The target is TATA-box-binding protein from Archaea: MKRINFRIENIVASANLGMELDLYTLGKKLANVEYEPEQFPGAILKLRNPRASLLLFKNGKIICTGCRTEKEVRKAINQAVAILRKAQKK

The starting binder is a nanobody, numbered sequentially along its chain: DVQLQASGGGSVQAGGSLRLSCVASQNILYMLAMGWYRQVPGSQRERVALIAKDDIDYAGSVEGRFTISRDNAKNSIYLQMNNLKPEDSAVYYCRAYRYDSYWGQGTQVTVSS

Predicted starting complex, target first:
Amino acid sequence: MKRINFRIENIVASANLGMELDLYTLGKKLANVEYEPEQFPGAILKLRNPRASLLLFKNGKIICTGCRTEKEVRKAINQAVAILRKAQKK
Amino acid sequence: DVQLQASGGGSVQAGGSLRLSCVASQNILYMLAMGWYRQVPGSQRERVALIAKDDIDYAGSVEGRFTISRDNAKNSIYLQMNNLKPEDSAVYYCRAYRYDSYWGQGTQVTVSS
């Protein structure tokens, strides 16, 4: 019997950052964050490396899509946390 | 590139029900979110319902009457619309978010009193 090859096409992950997010301020400060609450109740953060999109909620819950490996998911979430903490320091 | 095909609109009397369908050209499991919007002539499109993983959000005007759902095997999302009112008359559009967002063609819903 021949080996069956497979490929992970996408990973959808969720996480809780353990902090509240000021979506209005994030959307104002960060060019890669889109926040239009009348059209979408969360903010969308776009990352390029890895290429991923993250849905951000005020309570600190996030949903990440676009990664193909767990390593990429970790990298994307870590980048998001760093970006968000920096933008909310003030 | 994501293509979306919405269907299921039609005419119904107030109190009636309709079910809208939206078929995606890519696996809907890859989407950050999907949902339904509606537009009456002369107004901006307004959000009706969104689904992101297990999180569902409804506009207040439809909560309790409309239900969004998905069928991964059919690569589709649905909007079950119950207890329809004349103010629900609009063109309904499905939308998908991945890295960018994409809109489907509209499907007309007309509710007569």
């Amino acid at each position: 019997m021949k080996r069956i090859n497979f490929r992970i096409e996408n990973i959808v992950a969720s996480a809780n950052l353990g902090m509240e997010l000021d979506l209005y301020t994030l959307g104002k400060k960060l060019a890669n964050v889109e926040y239009e609450p009348e059209q979408f109740p969360g903010a969308i953060l776009k990352l390029r490396n890895p290429r991923a999109s993250l849905l951000l909620f005020k309570n600190g819950k996030i949903i990440c899509t676009g990664c193909r490996t767990e390593k990429e998911v970790r990298k994307a979430i870590n980048q998001a946390v760093a970006i968000l903490r920096k933008a909310q320091k003030k | 590139d994501v293509q979306l095909q919405a269907s299921g609109g039609g005419s119904v009397q107030a109190g009636g029900s309709l079910r809208l369908s939206c078929v995606a050209s890519q696996n809907i499991l890859y989407m950050l979110a999907m949902g339904w919007y509606r537009q009456v002539p002369g107004s901006q499109r307004e959000r009706v319902a969104l689904i992101a993983k297990d999180d569902i959000d409804y506009a207040g005007s439809v909560e309790g009457r409309f239900t969004i759902s998905r069928d991964n095997a059919k690569n589709s999302i649905y909007l079950q619309m119950n207890n329809l009112k004349p103010e629900d008359s609009a063109v309904y559009y499905c939308r998908a978010y991945r890295y960018d967002s994409y809109w489907g063609q509209g499907t007309q819903v007309t509710v007569s009193s």

All structures and binding effects described here were predicted by computation, and none was measured in a laboratory.

With L32K+D57T, the binder was predicted to hold the target far less firmly than the starting design, which served as the reference. In CDR1, L32 had nestled among the target's S53, L54, L55, I63 and T65, while D57 in CDR2 touched its P41. The variant could not be placed reliably. Burying a charge in that greasy patch was probably costly, though D57T may have contributed.

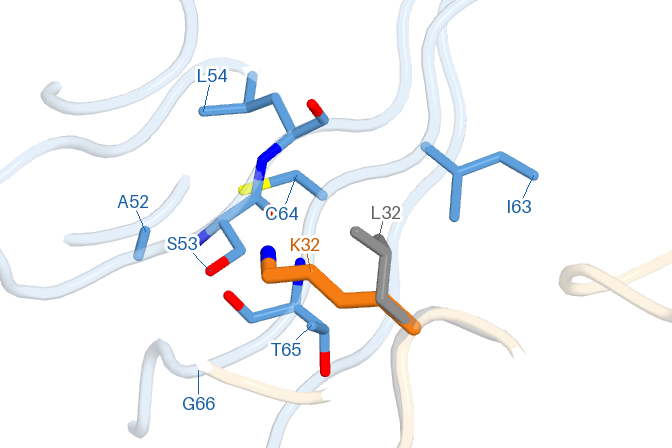
L32K overlaid on the earlier pose near target S53, L54, I63 and T65, with the old side chain gray, the new one orange and the target blue. Dashes in these pictures mark polar contacts in a single prediction; the discussion ignores those that don't recur across predictions.

With Y30S+Y99F applied, predicted binding was reduced. Y30 in CDR1 had rested against the target's E9 and N10, and Y99 in CDR3 against its K46, R51 and A52, with a hydrogen bond to the L47 backbone. The variant's position was uncertain, and neither edit could be singled out.

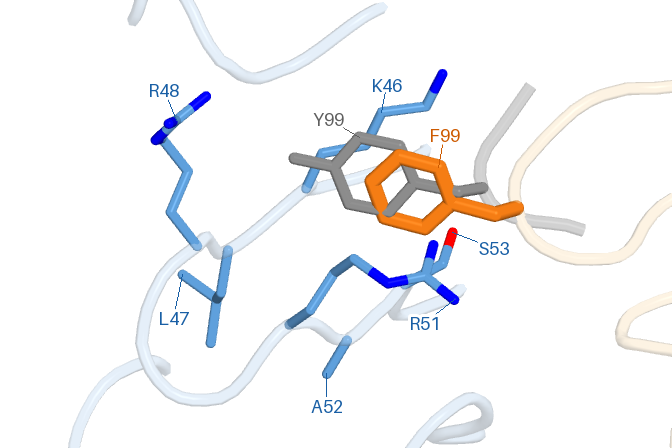
Y99F near target K46, L47, R51 and A52.

Swapping in R95K+Y99L gave a much weaker binder in the model. R95 in CDR3 had only grazed the target's Q39, whereas Y99 had a broad footprint. No dependable pose emerged, but losing the aromatic ring seemed the likelier cause.

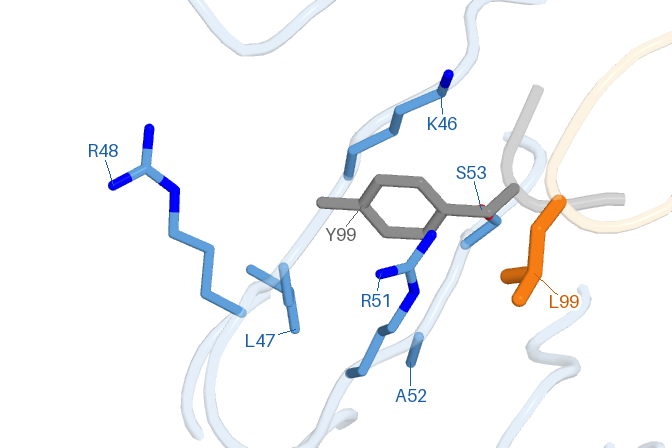
Y99L near target K46, L47, R51 and A52.

After Y30D+A33F, the binder showed a gain in predicted affinity and became the reference. D30 gave up contact with the target's E9 but added a hydrogen bond to N10, keeping the backbone bond to T65. F33, also in CDR1, offered the target's F40 a ring in place of a methyl group. Either edit could explain the gain, which came even as the binder's L50 lost the target's P41 and its Y97 lost F40.

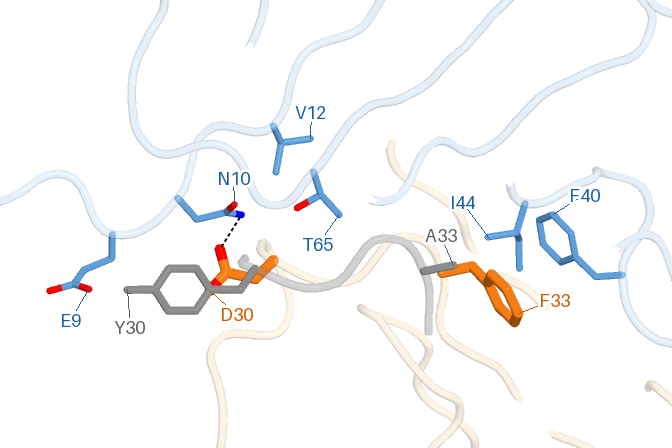
Y30D+A33F with target E9, N10, F40 and T65.

The binder was next changed by D30R+Y97W, and a large impairment in binding was predicted. D30 had bonded to the target's N10, and Y97 in CDR3 had bonded to its E34 while leaning on I44. Both replacements were bulkier and may not have fitted, but the model gave no trustworthy pose to check.

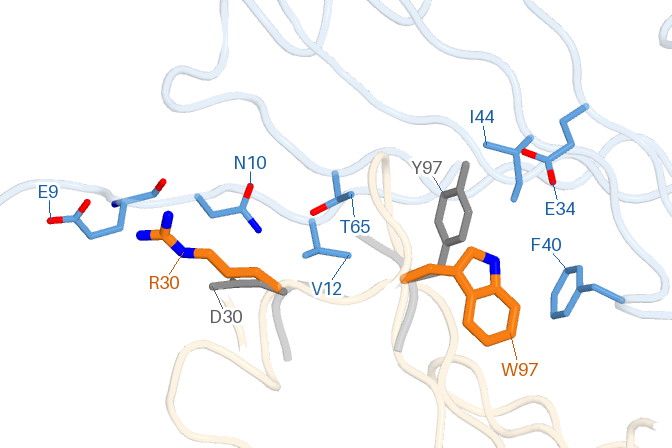
D30R+Y97W overlaid on the earlier pose near target N10, E34 and I44.

With L32Y+D55E, the modelled binder held the target less firmly. E55 in CDR2 preserved the salt bridge to the target's K61. Y32 kept the target's L55, I63 and T65 but lost S53, and the binder's D30 came away from N10 and T65. The larger ring may have displaced CDR1, outweighing new bonds from the binder's R47 and R95 to the target backbone.

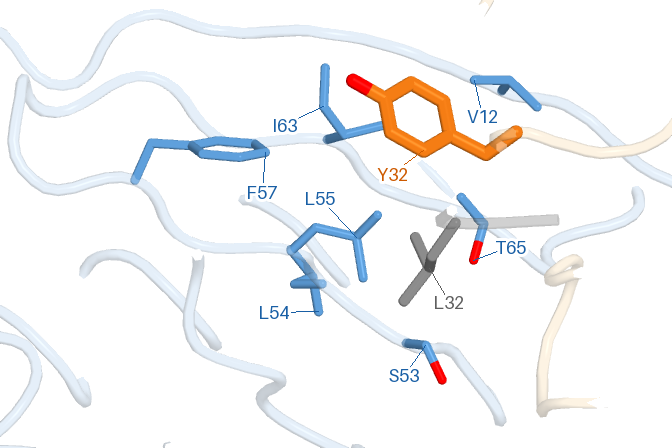
L32Y among target S53, L55, I63 and T65.

With Y99F applied alone, predicted binding was enhanced, and this variant became the reference. F99 retained the backbone bond to the target's K46 and the contacts with R51 and G66, and added A52. In the preceding reference Y99 no longer bonded to the target's L47, so shedding its hydroxyl probably cost little and let the ring settle closer. The earlier loss with Y30S+Y99F may therefore have reflected Y30S or the different background.

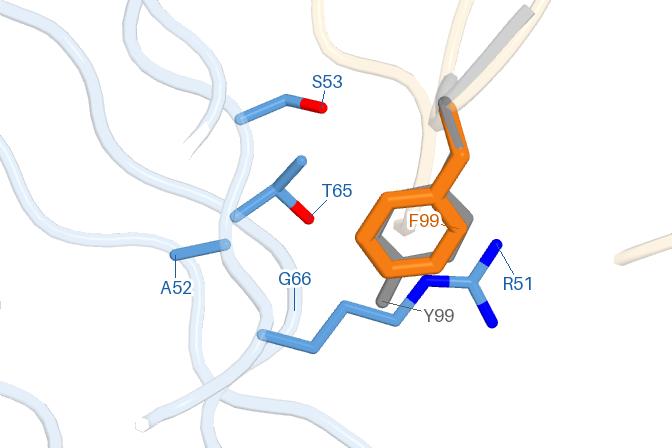
Y99F beside target R51, A52 and G66.

Swapping in D100N left a weaker predicted binder. D100 in CDR3 had formed a salt bridge with the target's K46, which the similarly sized but neutral asparagine only brushed. The charge appeared to be what mattered.

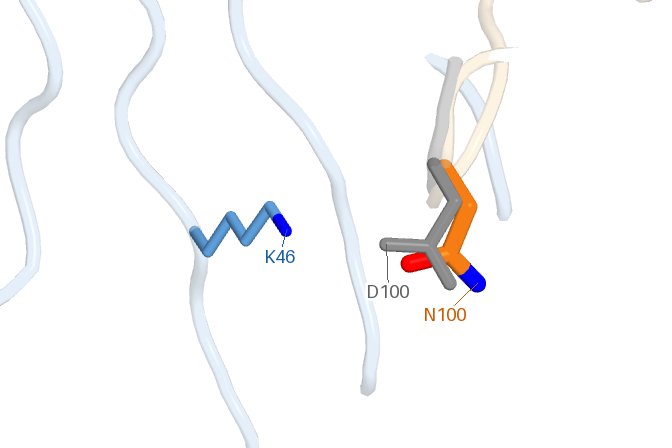
D100N beside target K46.

After D30S+F99Y, the binder showed a loss in computed affinity. S30 reached the target's N10 with a backbone bond in place of aspartate's side-chain bond. Y99 undid an edit that had helped on its own, and its new hydrogen bond to the target's G66 backbone did not rescue the pair.

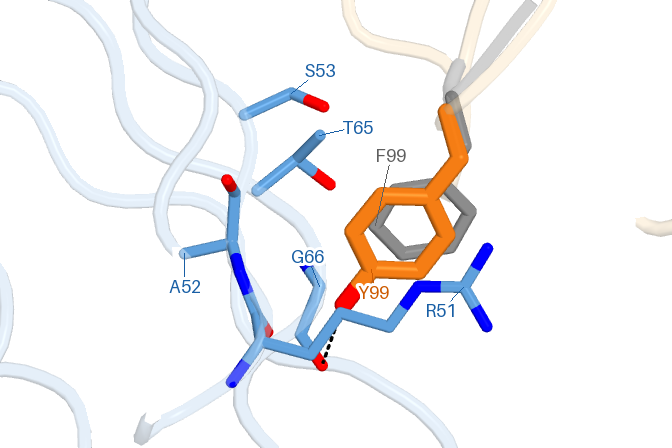
F99Y beside target R51, A52 and G66.

The binder was changed by A52F+D55Q, with no net effect on predicted binding, so the reference stayed. In CDR2, A52 had hardly reached the target, whereas F52 met its F40 and F57. Q55 gave up the salt bridge to the target's K61 and found no steady partner. Added aromatic contact may have offset the lost charge pair.

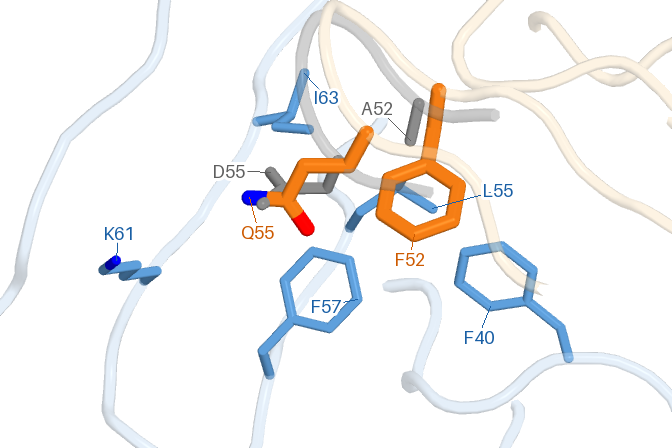
A52F+D55Q with target F40, F57 and K61.

With F33L+L50V, the binder was expected to hold the target about as firmly, and neither edit was kept. L33 and V50, the latter in CDR2, both still touched the target's F40, and L33 also reached its L55. Smaller hydrophobic side chains seemed adequate in this background.

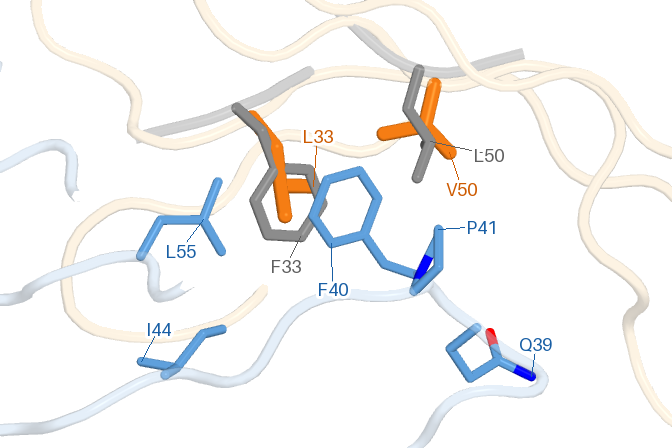
F33L+L50V with target F40 and L55.

With L50N+D55Y applied, modelled binding was enhanced, making this variant the reference. N50 stayed against the target's F40 and added a hydrogen bond to the Q39 backbone. Y55 traded the K61 salt bridge for contact with the target's F40, P41 and F57, a nonpolar cluster well suited to a ring. The binder's F33 also gained the target's L55. Both edits looked useful, but their shares could not be separated.

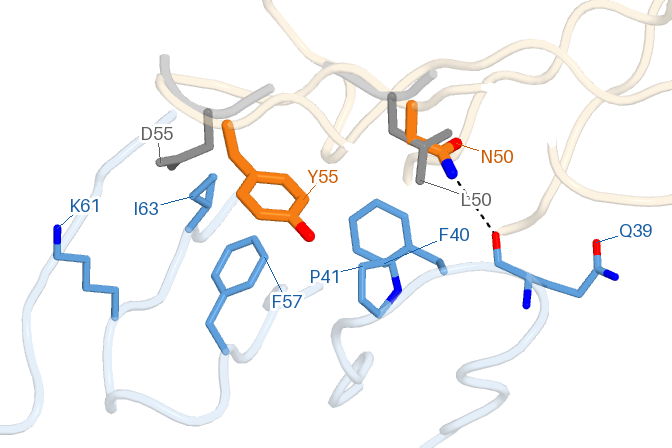
L50N+D55Y with target Q39, F40, P41, F57 and K61.

Swapping in L29S+K53I left predicted binding much like that of the reference, which was retained. Position 29 in CDR1 only skimmed the target's V12 either way. I53 in CDR2 lay against the target's V12 and I63, where lysine had made little contact. However, the binder's Y97 lost its bond to E34 and its F99 lost the target's S53, perhaps cancelling the benefit.

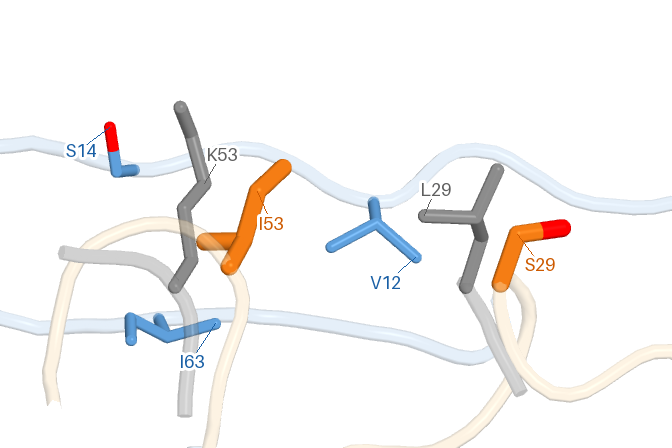
L29S+K53I near target V12, S14 and I63.

After Y55F+F99K, the binder showed a loss in predicted affinity. F55 kept the target's P41 and F57 but missed F40. K99 kept only the backbone bond to the target's K46, abandoning R51, A52, S53 and G66, and the binder's D30 and R98 each lost a backbone bond. A flexible positive side chain near the target's K46 and R51 was probably a poor substitute for a ring, although Y55F may also have hurt.

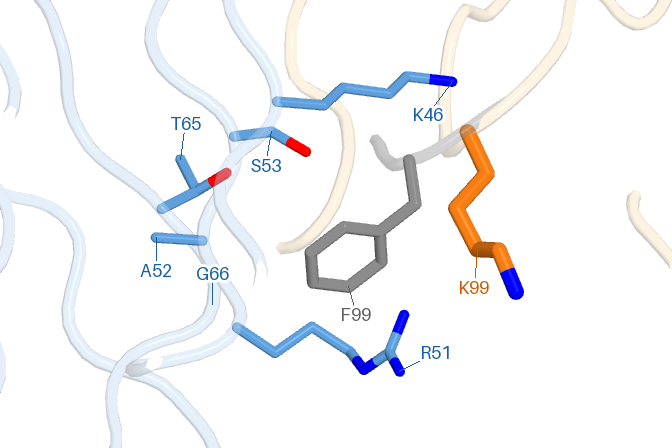
F99K near target K46, R51, A52, S53 and G66.

The binder was changed by L32I, and a severe impairment in binding was predicted. Isoleucine touched the same target residues as leucine: S53, L54, L55, I63 and T65. Elsewhere the binder's F99 lost the target's S53 and its F33 gained I44. These contacts did not explain so large a drop, though branching next to the backbone may have strained the fit.

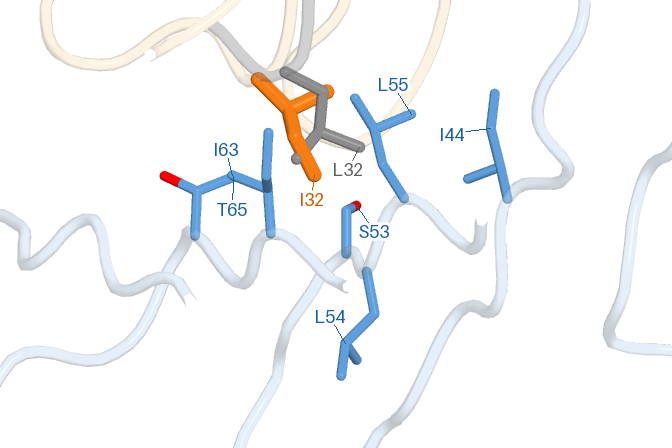
L32I among target S53, L54, L55, I63 and T65.

With L29S+F33L, the binder held the target less firmly in the model. S29 remained marginal, while L33 kept the target's F40 but lost its L55. The binder's R45 also lost its backbone bond to Q39, and its F99 lost the target's S53. F33L had been tolerated alongside L50V, so any cost seemed to depend on the surrounding residues.

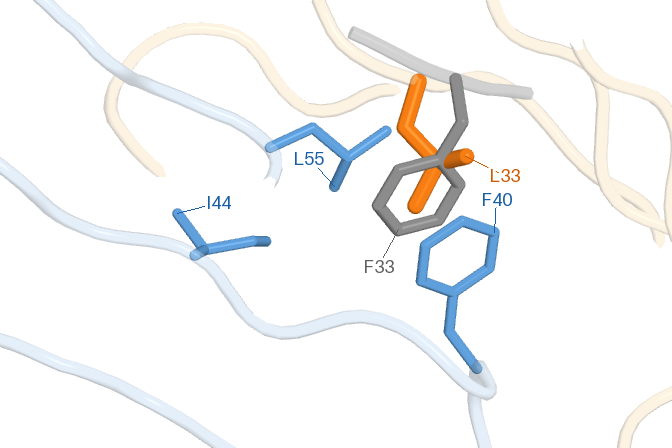
F33L near target F40, I44 and L55.

With L29S applied alone, predicted binding was maintained, and the reference did not change. Serine, like leucine, made only glancing contact with the target's V12. This pointed to F33L, alone or in that combination, as the source of the preceding loss.

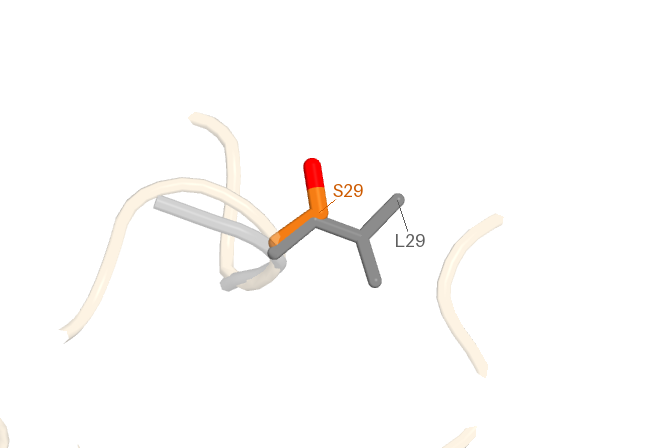
L29S, with no target residue near enough to be drawn.

Swapping in K53S+Y97P produced a far weaker predicted binder. K53 had been peripheral, but Y97 had bonded to the target's E34 and rested on its I44. Proline could not make that bond and may have distorted CDR3, although the pose was too uncertain to confirm this.

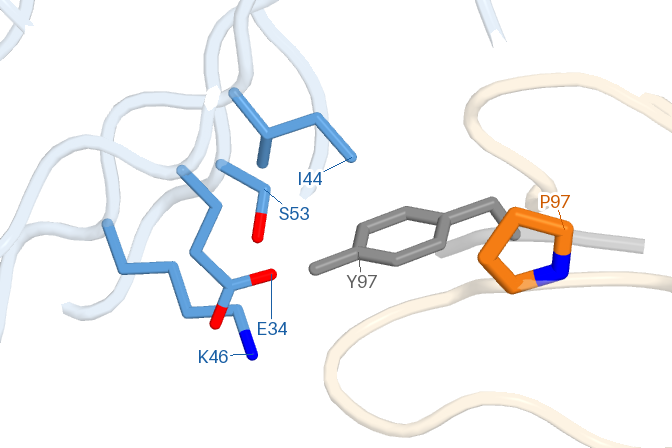
Y97P near target E34, I44, K46 and S53.

The best design overall carried Y30D+A33F+L50N+D55Y+Y99F. It had a confidently modelled interface and was predicted to bind far better than the start: DVQLQASGGGSVQAGGSLRLSCVASQNILDMLFMGWYRQVPGSQRERVANIAKDYIDYAGSVEGRFTISRDNAKNSIYLQMNNLKPEDSAVYYCRAYRFDSYWGQGTQVTVSS

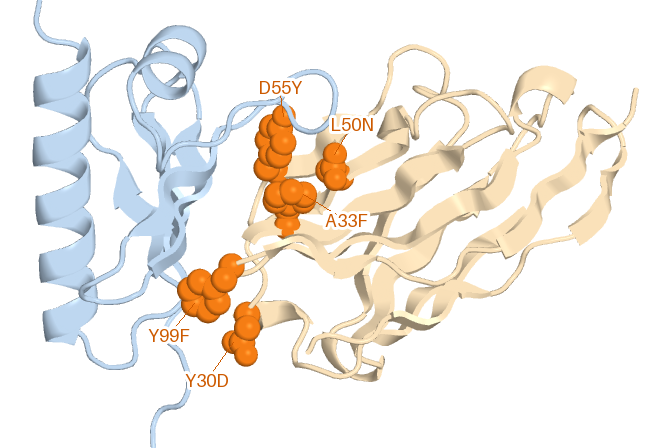
The whole final complex, with the target pale blue, the binder pale orange and the side chains that differ from the start as orange spheres.

The predictions favor a binder that covers this target's hydrophobic strand surface and neighboring loop, with hydrogen bonds around the edges. Binder position 32 prefers leucine against the target's L55, I63 and T65, and even isoleucine fared badly. Aromatic rings at binder positions 33 and 55 suit the patch around the target's F40, while position 99 prefers phenylalanine to tyrosine beside R51, A52 and G66.

At the edges, the favored design pairs the binder's D30 with the target's N10, N50 with the Q39 backbone, and Y97 with E34. Its framework residues Y37, R45 and R47 hold the target's E38 and Q39, and its R98 and F99 make backbone bonds to the target's S53 and K46. Aspartate is preferred to asparagine at binder position 100, although its salt bridge was not among the final model's contacts. Position 29 has room for variation, and the salt bridge to the target's K61 appears dispensable.

The predictions argue against reshaping L32 or removing the ring at 99, and more tentatively, since those edits came in pairs, against replacing D30 or Y97.